The target was lasso peptide biosynthesis B2 protein from Pseudoxanthomonas winnipegensis, or possibly one domain of it. Its site combined strand, helix and loop, with hydrophobic side chains lying among charged ones.

Target sequence: MSGYQLREHLSFCLIDGRPFFLDARADRYFRLCNEMEHLFLSLLNDPSDSHAGRVLVECGVLNDAEDGLPCTAQAELTSFSVLEMPSMEQRHGALLFFEVAAIVHQTKRRLNKYGLEPTLRWCVACSANRSSTQDAAVQLDMARWSGAFLKTRKYVATPTRCLLDSLAMMKFLGRRGLYPKLVFGVTGEPFTAHCWLQAGQTLLNDNVGNTRAYTPIKVV

Starting sequence of the 64-residue minibinder: MRRERTEDLIDKDGNRVTVTIIEYVPDPEEFPGTTVYAVYINGKYIAEYADLDTGRPFRPSDVV

This is the structural model for those sequences.
């Protein structure tokens, strides 16, 4: 039995039957031209299509594999957002500001220098053990510290950007033993992309309505 | 805003190719952070890319 897998660091999703890709090594999303798109869809429907398989391996979308087919990412459906909840946070002092500012600036520098993958490893490599997001106490802490980050972030003199801010918040929460999921999403018409953090069904840094337009393409 | 630029490059096989990049923001009101790059090689549409917004530039040489 022979099969194909996506090249390492690629992920894909289907929007209205059309594939969209994220290359986490090249740090870009992409669409295939119609010809290549048809070949990819043909292979998903008929794994024995060796012509489509060979062409897609030659262009760098697929690798030969022992078996299997490319799979799409799955993200939990969200129902709540920290942005849409009543405030539960108290004021935070100058030490928090300096921590958030340092994290945002470090994250920005690393993203520019190294790109997504090395920066993501840095964000999740902090010392604390990963915890389950299903525990109610963990969910409450997640909401509180996400809110604290968001309030403090607006005083940091660096423009907001969804990737930078999601990674910076991820690092900030990781220092507190909190490990949300980073979700990358795309729309097809128009072709746009966005990313955000969620813990289970709760969005940490975006509104439910805003993220509903996106199809998840990668979850980390 | 829509920007167009064209560059003559050498592809992986040693052939001279003309690469045209059309850079635009598809929906600046709703999605101002997404920049898209439509790529043409020798006048033929090849692919469309959306930037992950790492702060690193998109270069025409990246697609050859």
């Amino acid at each position: 039995m022979s099969g194909y897998q996506l090249r390492e660091h690629l992920s894909f999703c289907l929007i209205d039957g059309r594939p969209f890709f994220l290359d986490a090594r090249a740090d870009r999303y992409f669409r295939l031209c119609n010809e290549m798109e048809h070949l990819f869809l043909s292979l998903l429907n008929d794994p024995s299509d060796s012509h489509a398989g060979r062409v897609l391996v030659e262009c760098g979308v697929l690798n030969d594999a022992e078996d299997g087919l490319p799979c799409t990412a799955q993200a939990e459906l969200t129902s709540f957002s920290v942005l849409e909840m009543p405030s539960m946070e108290q004021r935070h002092g100058a030490l928090l500001f300096f921590e958030v500012a340092a994290i945002v600036h470090q994250t920005k520098r690393r993203l520019n220098k190294y790109g997504l993958e090395p920066t993501l490893r840095w964000c999740v490599a902090c010392s604390a053990n990963r915890s389950s997001t299903q525990d109610a106490a963990v969910q409450l802490d997640m909401a509180r510290w996400s809110g604290a980050f968001l309030k403090t972030r607006k005083y940091v003199a660096t423009p907001t950007r969804c990737l930078l801010d999601s990674l910076a918040m991820m690092k900030f929460l990781g220092r507190r033993g909190l490990y949300p999921k980073l979700v990358f999403g795309v729309t097809g018409e128009p072709f746009t992309a966005h990313c955000w953090l969620q813990a289970g069904q709760t969005l940490l840094n975006d509104n439910v309505g805003n993220t509903r337009a996106y199809t998840p393409i990668k979850v980390v | 805003m829509r920007r167009e630029r064209t560059e003559d490059l050498i592809d992986k096989d040693g052939n001279r190719v003309t690469v045209t990049i059309i850079e635009y923001v598809p929906d600046p009101e709703e999605f101002p952070g997404t920049t898209v790059y439509a790529v043409y090689i020798n006048g033929k549409y090849i692919a469309e890319y959306a930037d992950l917004d790492t702060g690193r530039p998109f270069r025409p040489s990246d697609v050859v």

All structures and binding effects here were computed, not measured, and may be mistaken.

At the start, the binder's fourth strand paired with a target strand, E48 and A50 making backbone hydrogen bonds to target R31 and Y29. In the following loop, binder L52 nestled among target D27, Y29, L116, L163 and F184, and binder D53 formed a salt bridge with target R161. Another binder loop, including P26, F31 and T34, lay along target P190 to A193. Each mutant carried several substitutions, all in the binder, and was compared with the best design so far.

The first mutant, R16P, E30R and L52I, left predicted binding essentially unchanged and was not kept. Binder positions 16 and 30 had no steady target contact before or after. I52 stayed against target D27, Y29 and F184 but lost L116, L163 and the backbone bond to D27, apparently at little net cost.

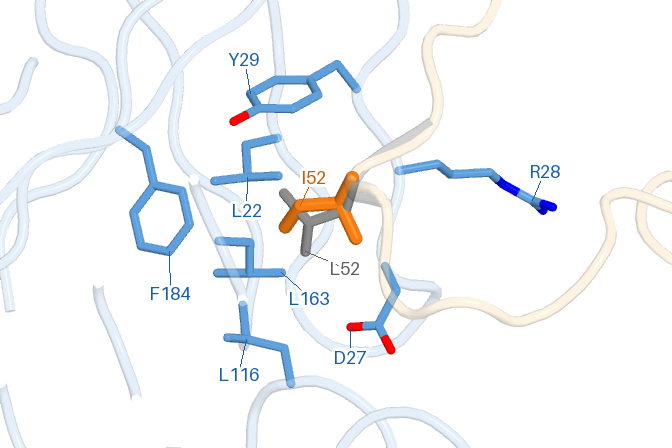
L52I among target D27, Y29, L116, L163 and F184, with the old side chain gray, the new one orange and target residues blue. In every panel, a dashed line is a polar contact in that particular model; the text follows the consensus of the predictions, so the two can differ.

F31Y, L52P and F58L together greatly reduced predicted binding. The model could not place this mutant reliably, leaving its contacts unknown. Proline lacks the amide hydrogen that a backbone bond to target D27 may require, but the aromatic contacts of binder F31 and F58 were also at stake.

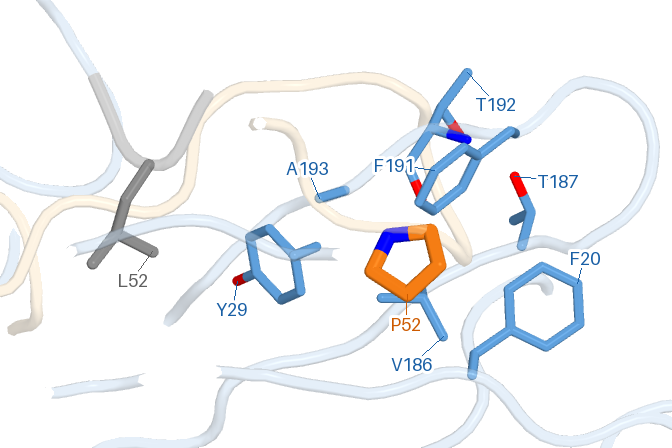
L52P, laid onto the earlier pose, with target Y29, F191 and A193.

With L52K, T54I and D62T, the binder was much less likely to bind, by the model. No dependable pose emerged. Lysine would bring a charge into the largely hydrophobic pocket around target L163 and F184, and T62 could not maintain the salt bridge to target R28.

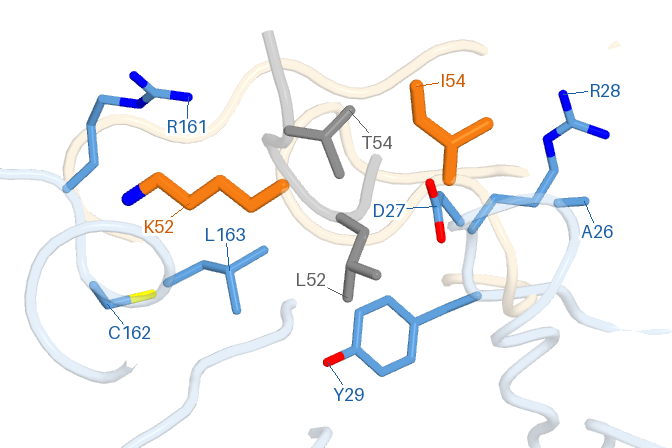
L52K and T54I, laid onto the earlier pose, with target D27, Y29, R161 and L163.

D53E, G55A and F58M were computed to be strongly unfavorable. Again the placement was uncertain. Binder D53 had held target R161, G55 had bonded through its backbone to target N112, and F58 had rested on target R28. A longer acid or a less flexible replacement for glycine may have distorted this loop.

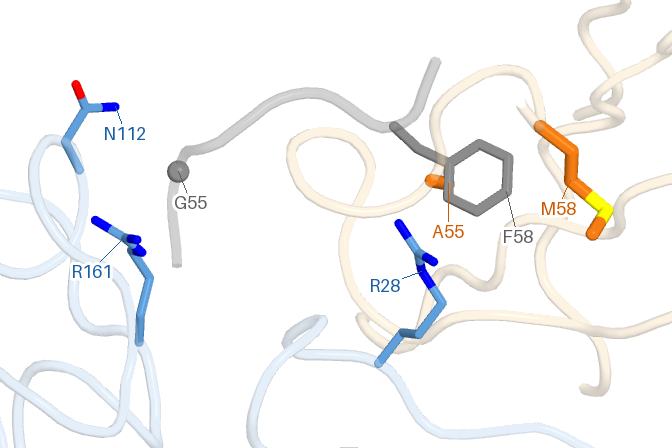
F58M and G55A, laid onto the earlier pose, with target R28, N112 and R161.

The mutant bearing L9A, Y45L and A47V underperformed in silico. Binder Y45 had leaned on target C33, which the smaller leucine only grazed. V47 added little, and position 9 stayed off the interface. Binder D53 also lost its backbone bond to target R161, and D62 its salt bridge to target R28.

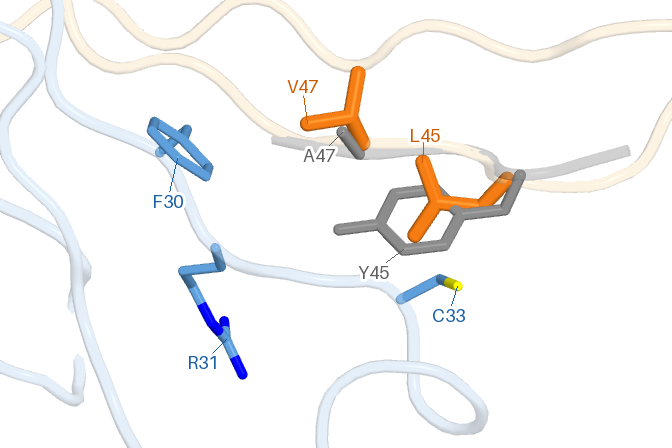
A47V and Y45L beside target F30, R31 and C33.

V25E, E30R and G33S improved predicted binding, and this mutant became the best design so far. Binder R30 lay against target T192, where glutamate had made no lasting contact, while positions 25 and 33 stayed clear. Arginine's long side chain may have added useful surface, but E30R had made no such contact in the first mutant, so its partners may have shaped the loop.

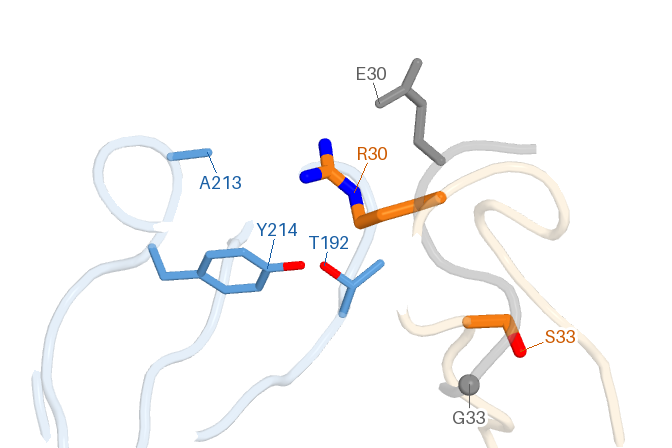
E30R and G33S with target T192, A213 and Y214.

On that new background, P32M, Y45V and L52M ranked far lower. Binder M32 touched target C162 and H194 just as proline had, but V45 no longer reached target C33. M52 spread toward target L22 and R28 while giving up L163, and binder T34 let go of target T192 and A193. Filling the pocket differently evidently did not offset the losses.

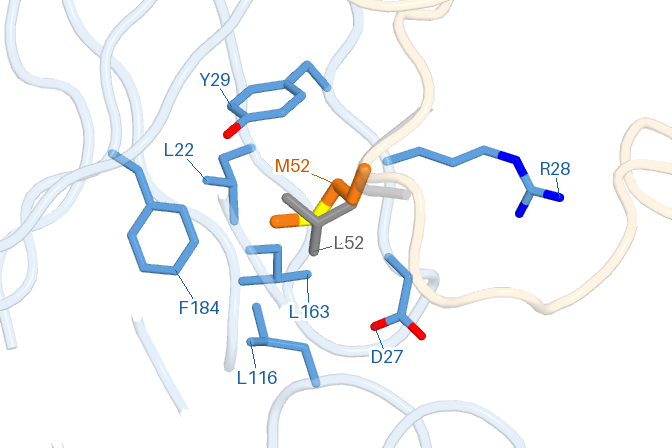
L52M among target L22, Y29, L116, L163 and F184.

Predicted binding fell sharply with F31Y, D51A and D53E. Binder Y31 settled on target F191, and A51 made only glancing contacts. E53 retained the negative charge but not the salt bridge to target R161, suggesting that side-chain length mattered. Binder T34 lost its hold, and E48 its salt bridge to target R31.

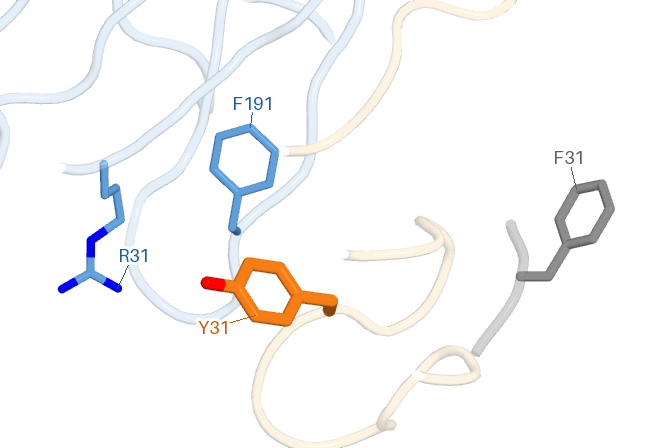
F31Y with target R31 and F191, the old binder laid onto the new pose.

The aromatic set D51Y, L52Y and D53F ranked lower. The binder shifted: F53 took over the pocket formerly occupied by L52, Y52 moved onto target R28, and Y51 paired with the backbone of target Y29. The pocket thus accepted a ring, but the salt bridge to target R161 was gone, and binder R30 came close to the like-charged target R31.

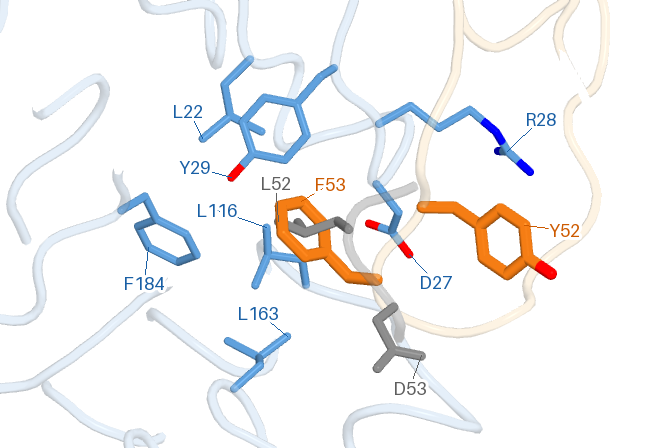
D53F and L52Y with target D27, R28, Y29, L116 and F184.

A mutant combining R30F, I46V and R56F underperformed badly in silico. Binder F30 lacked arginine's contact with target T192, V46 remained marginal, and F56 left target N112 for Y114 and G115. As the pose moved, binder L52 lost target D27 and L116, which may have mattered more than the exchange at position 56.

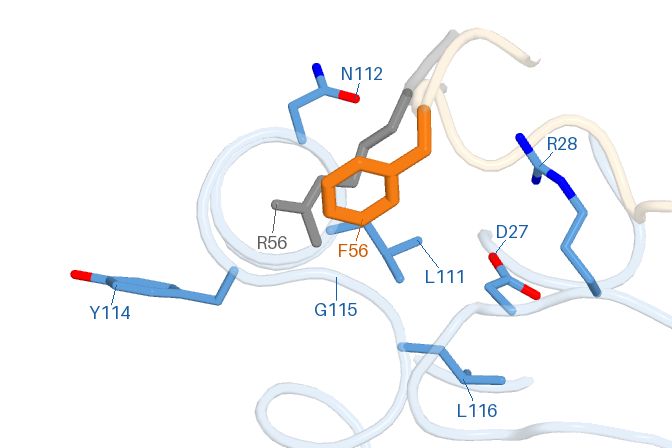
R56F with target R28, N112, Y114 and G115.

Y45I, I46N and D53I made the design far less likely to bind, by the model. Binder I45 still met target C33, and N46 found the backbone of target C59 in a displaced pose. However, the uncharged I53 could not form a salt bridge with target R161, and binder T34 came away from target T192 and A193.

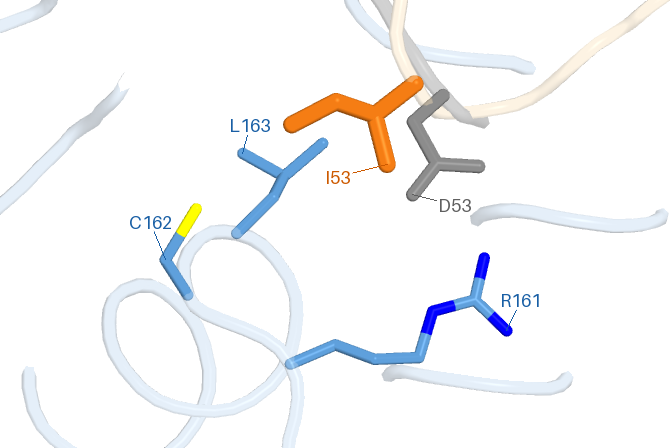
D53I beside target R161, C162 and L163.

The mutant with I10T, A38K and L52I outperformed the best design so far in silico and replaced it. Binder positions 10 and 38 made no steady target contact. I52 retained target D27, Y29, L163 and F184 while releasing L116, and binder R56 gained contacts with target K113 and Y114. Branched isoleucine may have seated the loop better, but L52I had also appeared in a neutral mutant, so the contacts did not settle the cause.

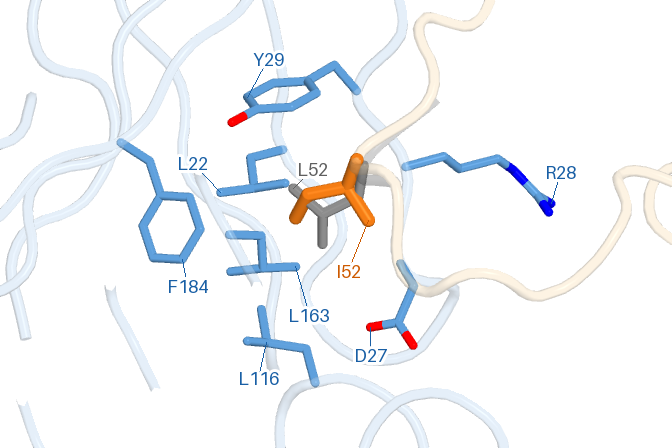
L52I with target D27, Y29, L116, L163 and F184.

Against this design, F31Y, P32Y and V36A were computed to be highly unfavorable. Binder Y31 only brushed target T160, Y32 kept target H194 but lost C162, and A36 hardly reached target F191, which valine had covered. Binder D27, R30 and T34 also lost packing on target P190 or T192, suggesting that the whole loop had loosened.

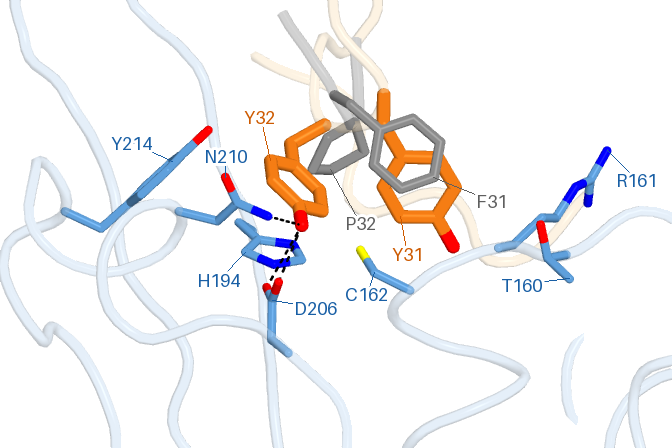
P32Y and F31Y with target T160, C162, H194 and Y214.

T34V, A47L and A50V brought a steep drop in predicted binding. No trustworthy pose was obtained. Valine resembles threonine but lacks the hydroxyl that probably bonded to the backbone of target A193. At binder position 50, it may also have crowded target Y29 and F191.

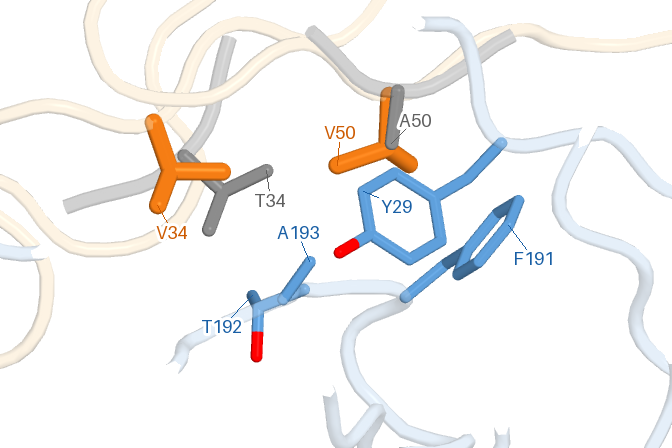
A50V and T34V with target Y29, F191, T192 and A193.

F31I, D53L and G55L likewise ranked much lower. The model found no convincing placement. Leucine at binder position 53 could not pair with the charge of target R161. G55 had only skimmed the target, so any harm from replacing it may have come through bulk or loop geometry.

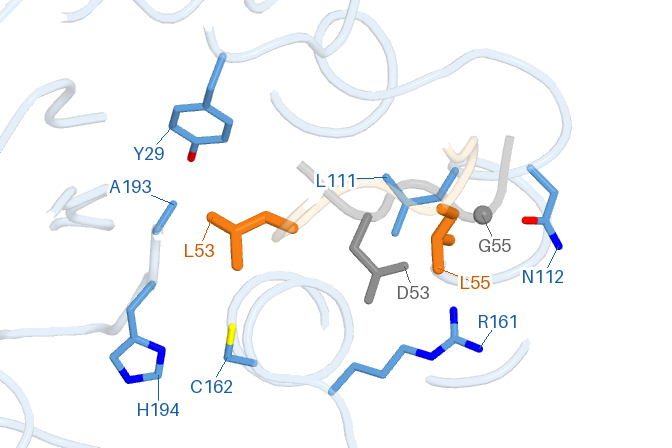
D53L and G55L with target L111, N112, R161 and C162.

For R30F, F31S and D53A, predicted binding was heavily reduced. Binder F30 again missed target T192, and S31 remained peripheral, as phenylalanine had been. A53 gave up both the salt bridge and the backbone bond to target R161, and neighboring binder T54 lost its own bond there, consistent with aspartate organizing this loop.

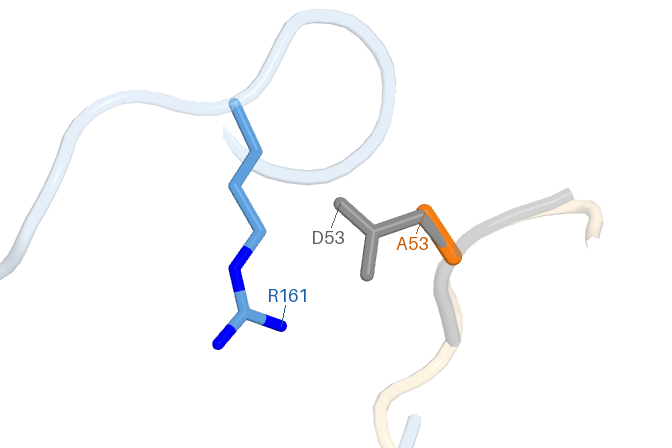
D53A beside target R161.

The conservative substitutions I46V, A50S and D62E were computed to be very unfavorable. Binder V46 stayed marginal, and E62 formed a salt bridge with target R28. S50 preserved the backbone pairing with target Y29 but no longer packed against it, perhaps because a hydroxyl suited this aromatic surface poorly. Binder D27, R30 and T34 also lost contacts along target P190 to A193.

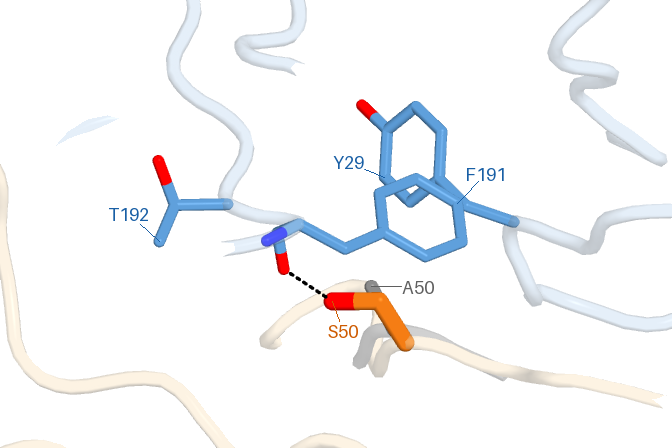
A50S with target Y29, F191 and T192.

With E48T, R56E and D62Q, the ranking was about level, and the best design so far was retained. Binder T48 lost the salt bridge to target R31 but kept its backbone bond and its contact with target F191. E56 and Q62 made only faint contact with target N112 and R28, respectively. The original charges therefore seemed dispensable, at least in this combination.

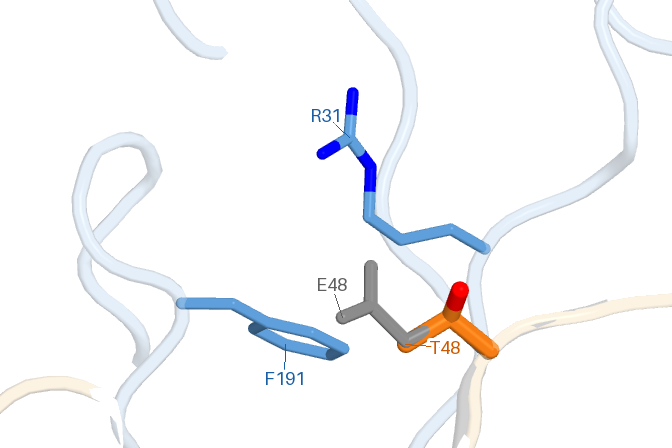
E48T with target R31 and F191.

The overall best design carried V25E, E30R and G33S, followed by I10T, A38K and L52I. It ranked far higher than the start in predicted binding, and its interface was modelled with confidence.

Final sequence: MRRERTEDLTDKDGNRVTVTIIEYEPDPERFPSTTVYKVYINGKYIAEYADIDTGRPFRPSDVV

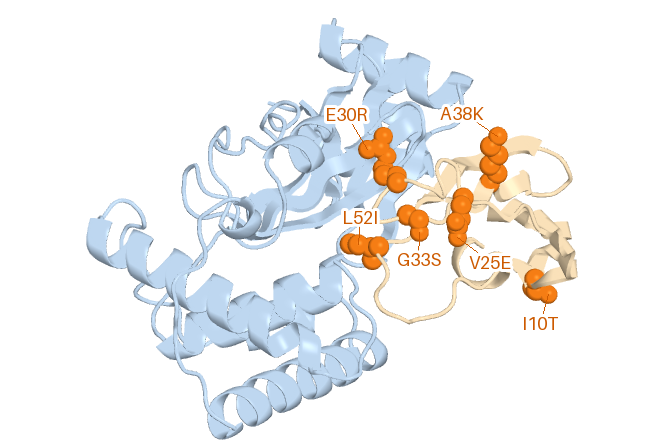
The whole final complex, with the target pale blue, the binder pale orange and side chains that differ from the start as orange spheres.

Because substitutions always came in groups, the lessons for single positions were inferences. The predictions favored a binder strand paired with target Y29 and R31, with a small alanine at binder position 50, valine at 36 against target F191 and tyrosine at 45 against target C33. They favored isoleucine or leucine at binder position 52 for the pocket lined by target Y29, L163 and F184, followed by aspartate at 53 for target R161 and glycine at 55. Every mutant that replaced D53 ranked lower, even with glutamate.

Along target T192 to H194, the predictions favored binder R30, P32 and T34, with F31 left in place despite its slight contacts. The charges at binder positions 48, 56 and 62 appeared more negotiable. The changes to avoid, by the model, were proline or a charge in the pocket, added bulk or polarity at position 50, and gains in hydrophobic contact that displaced the binder or cost it its hold on target R161 and A193.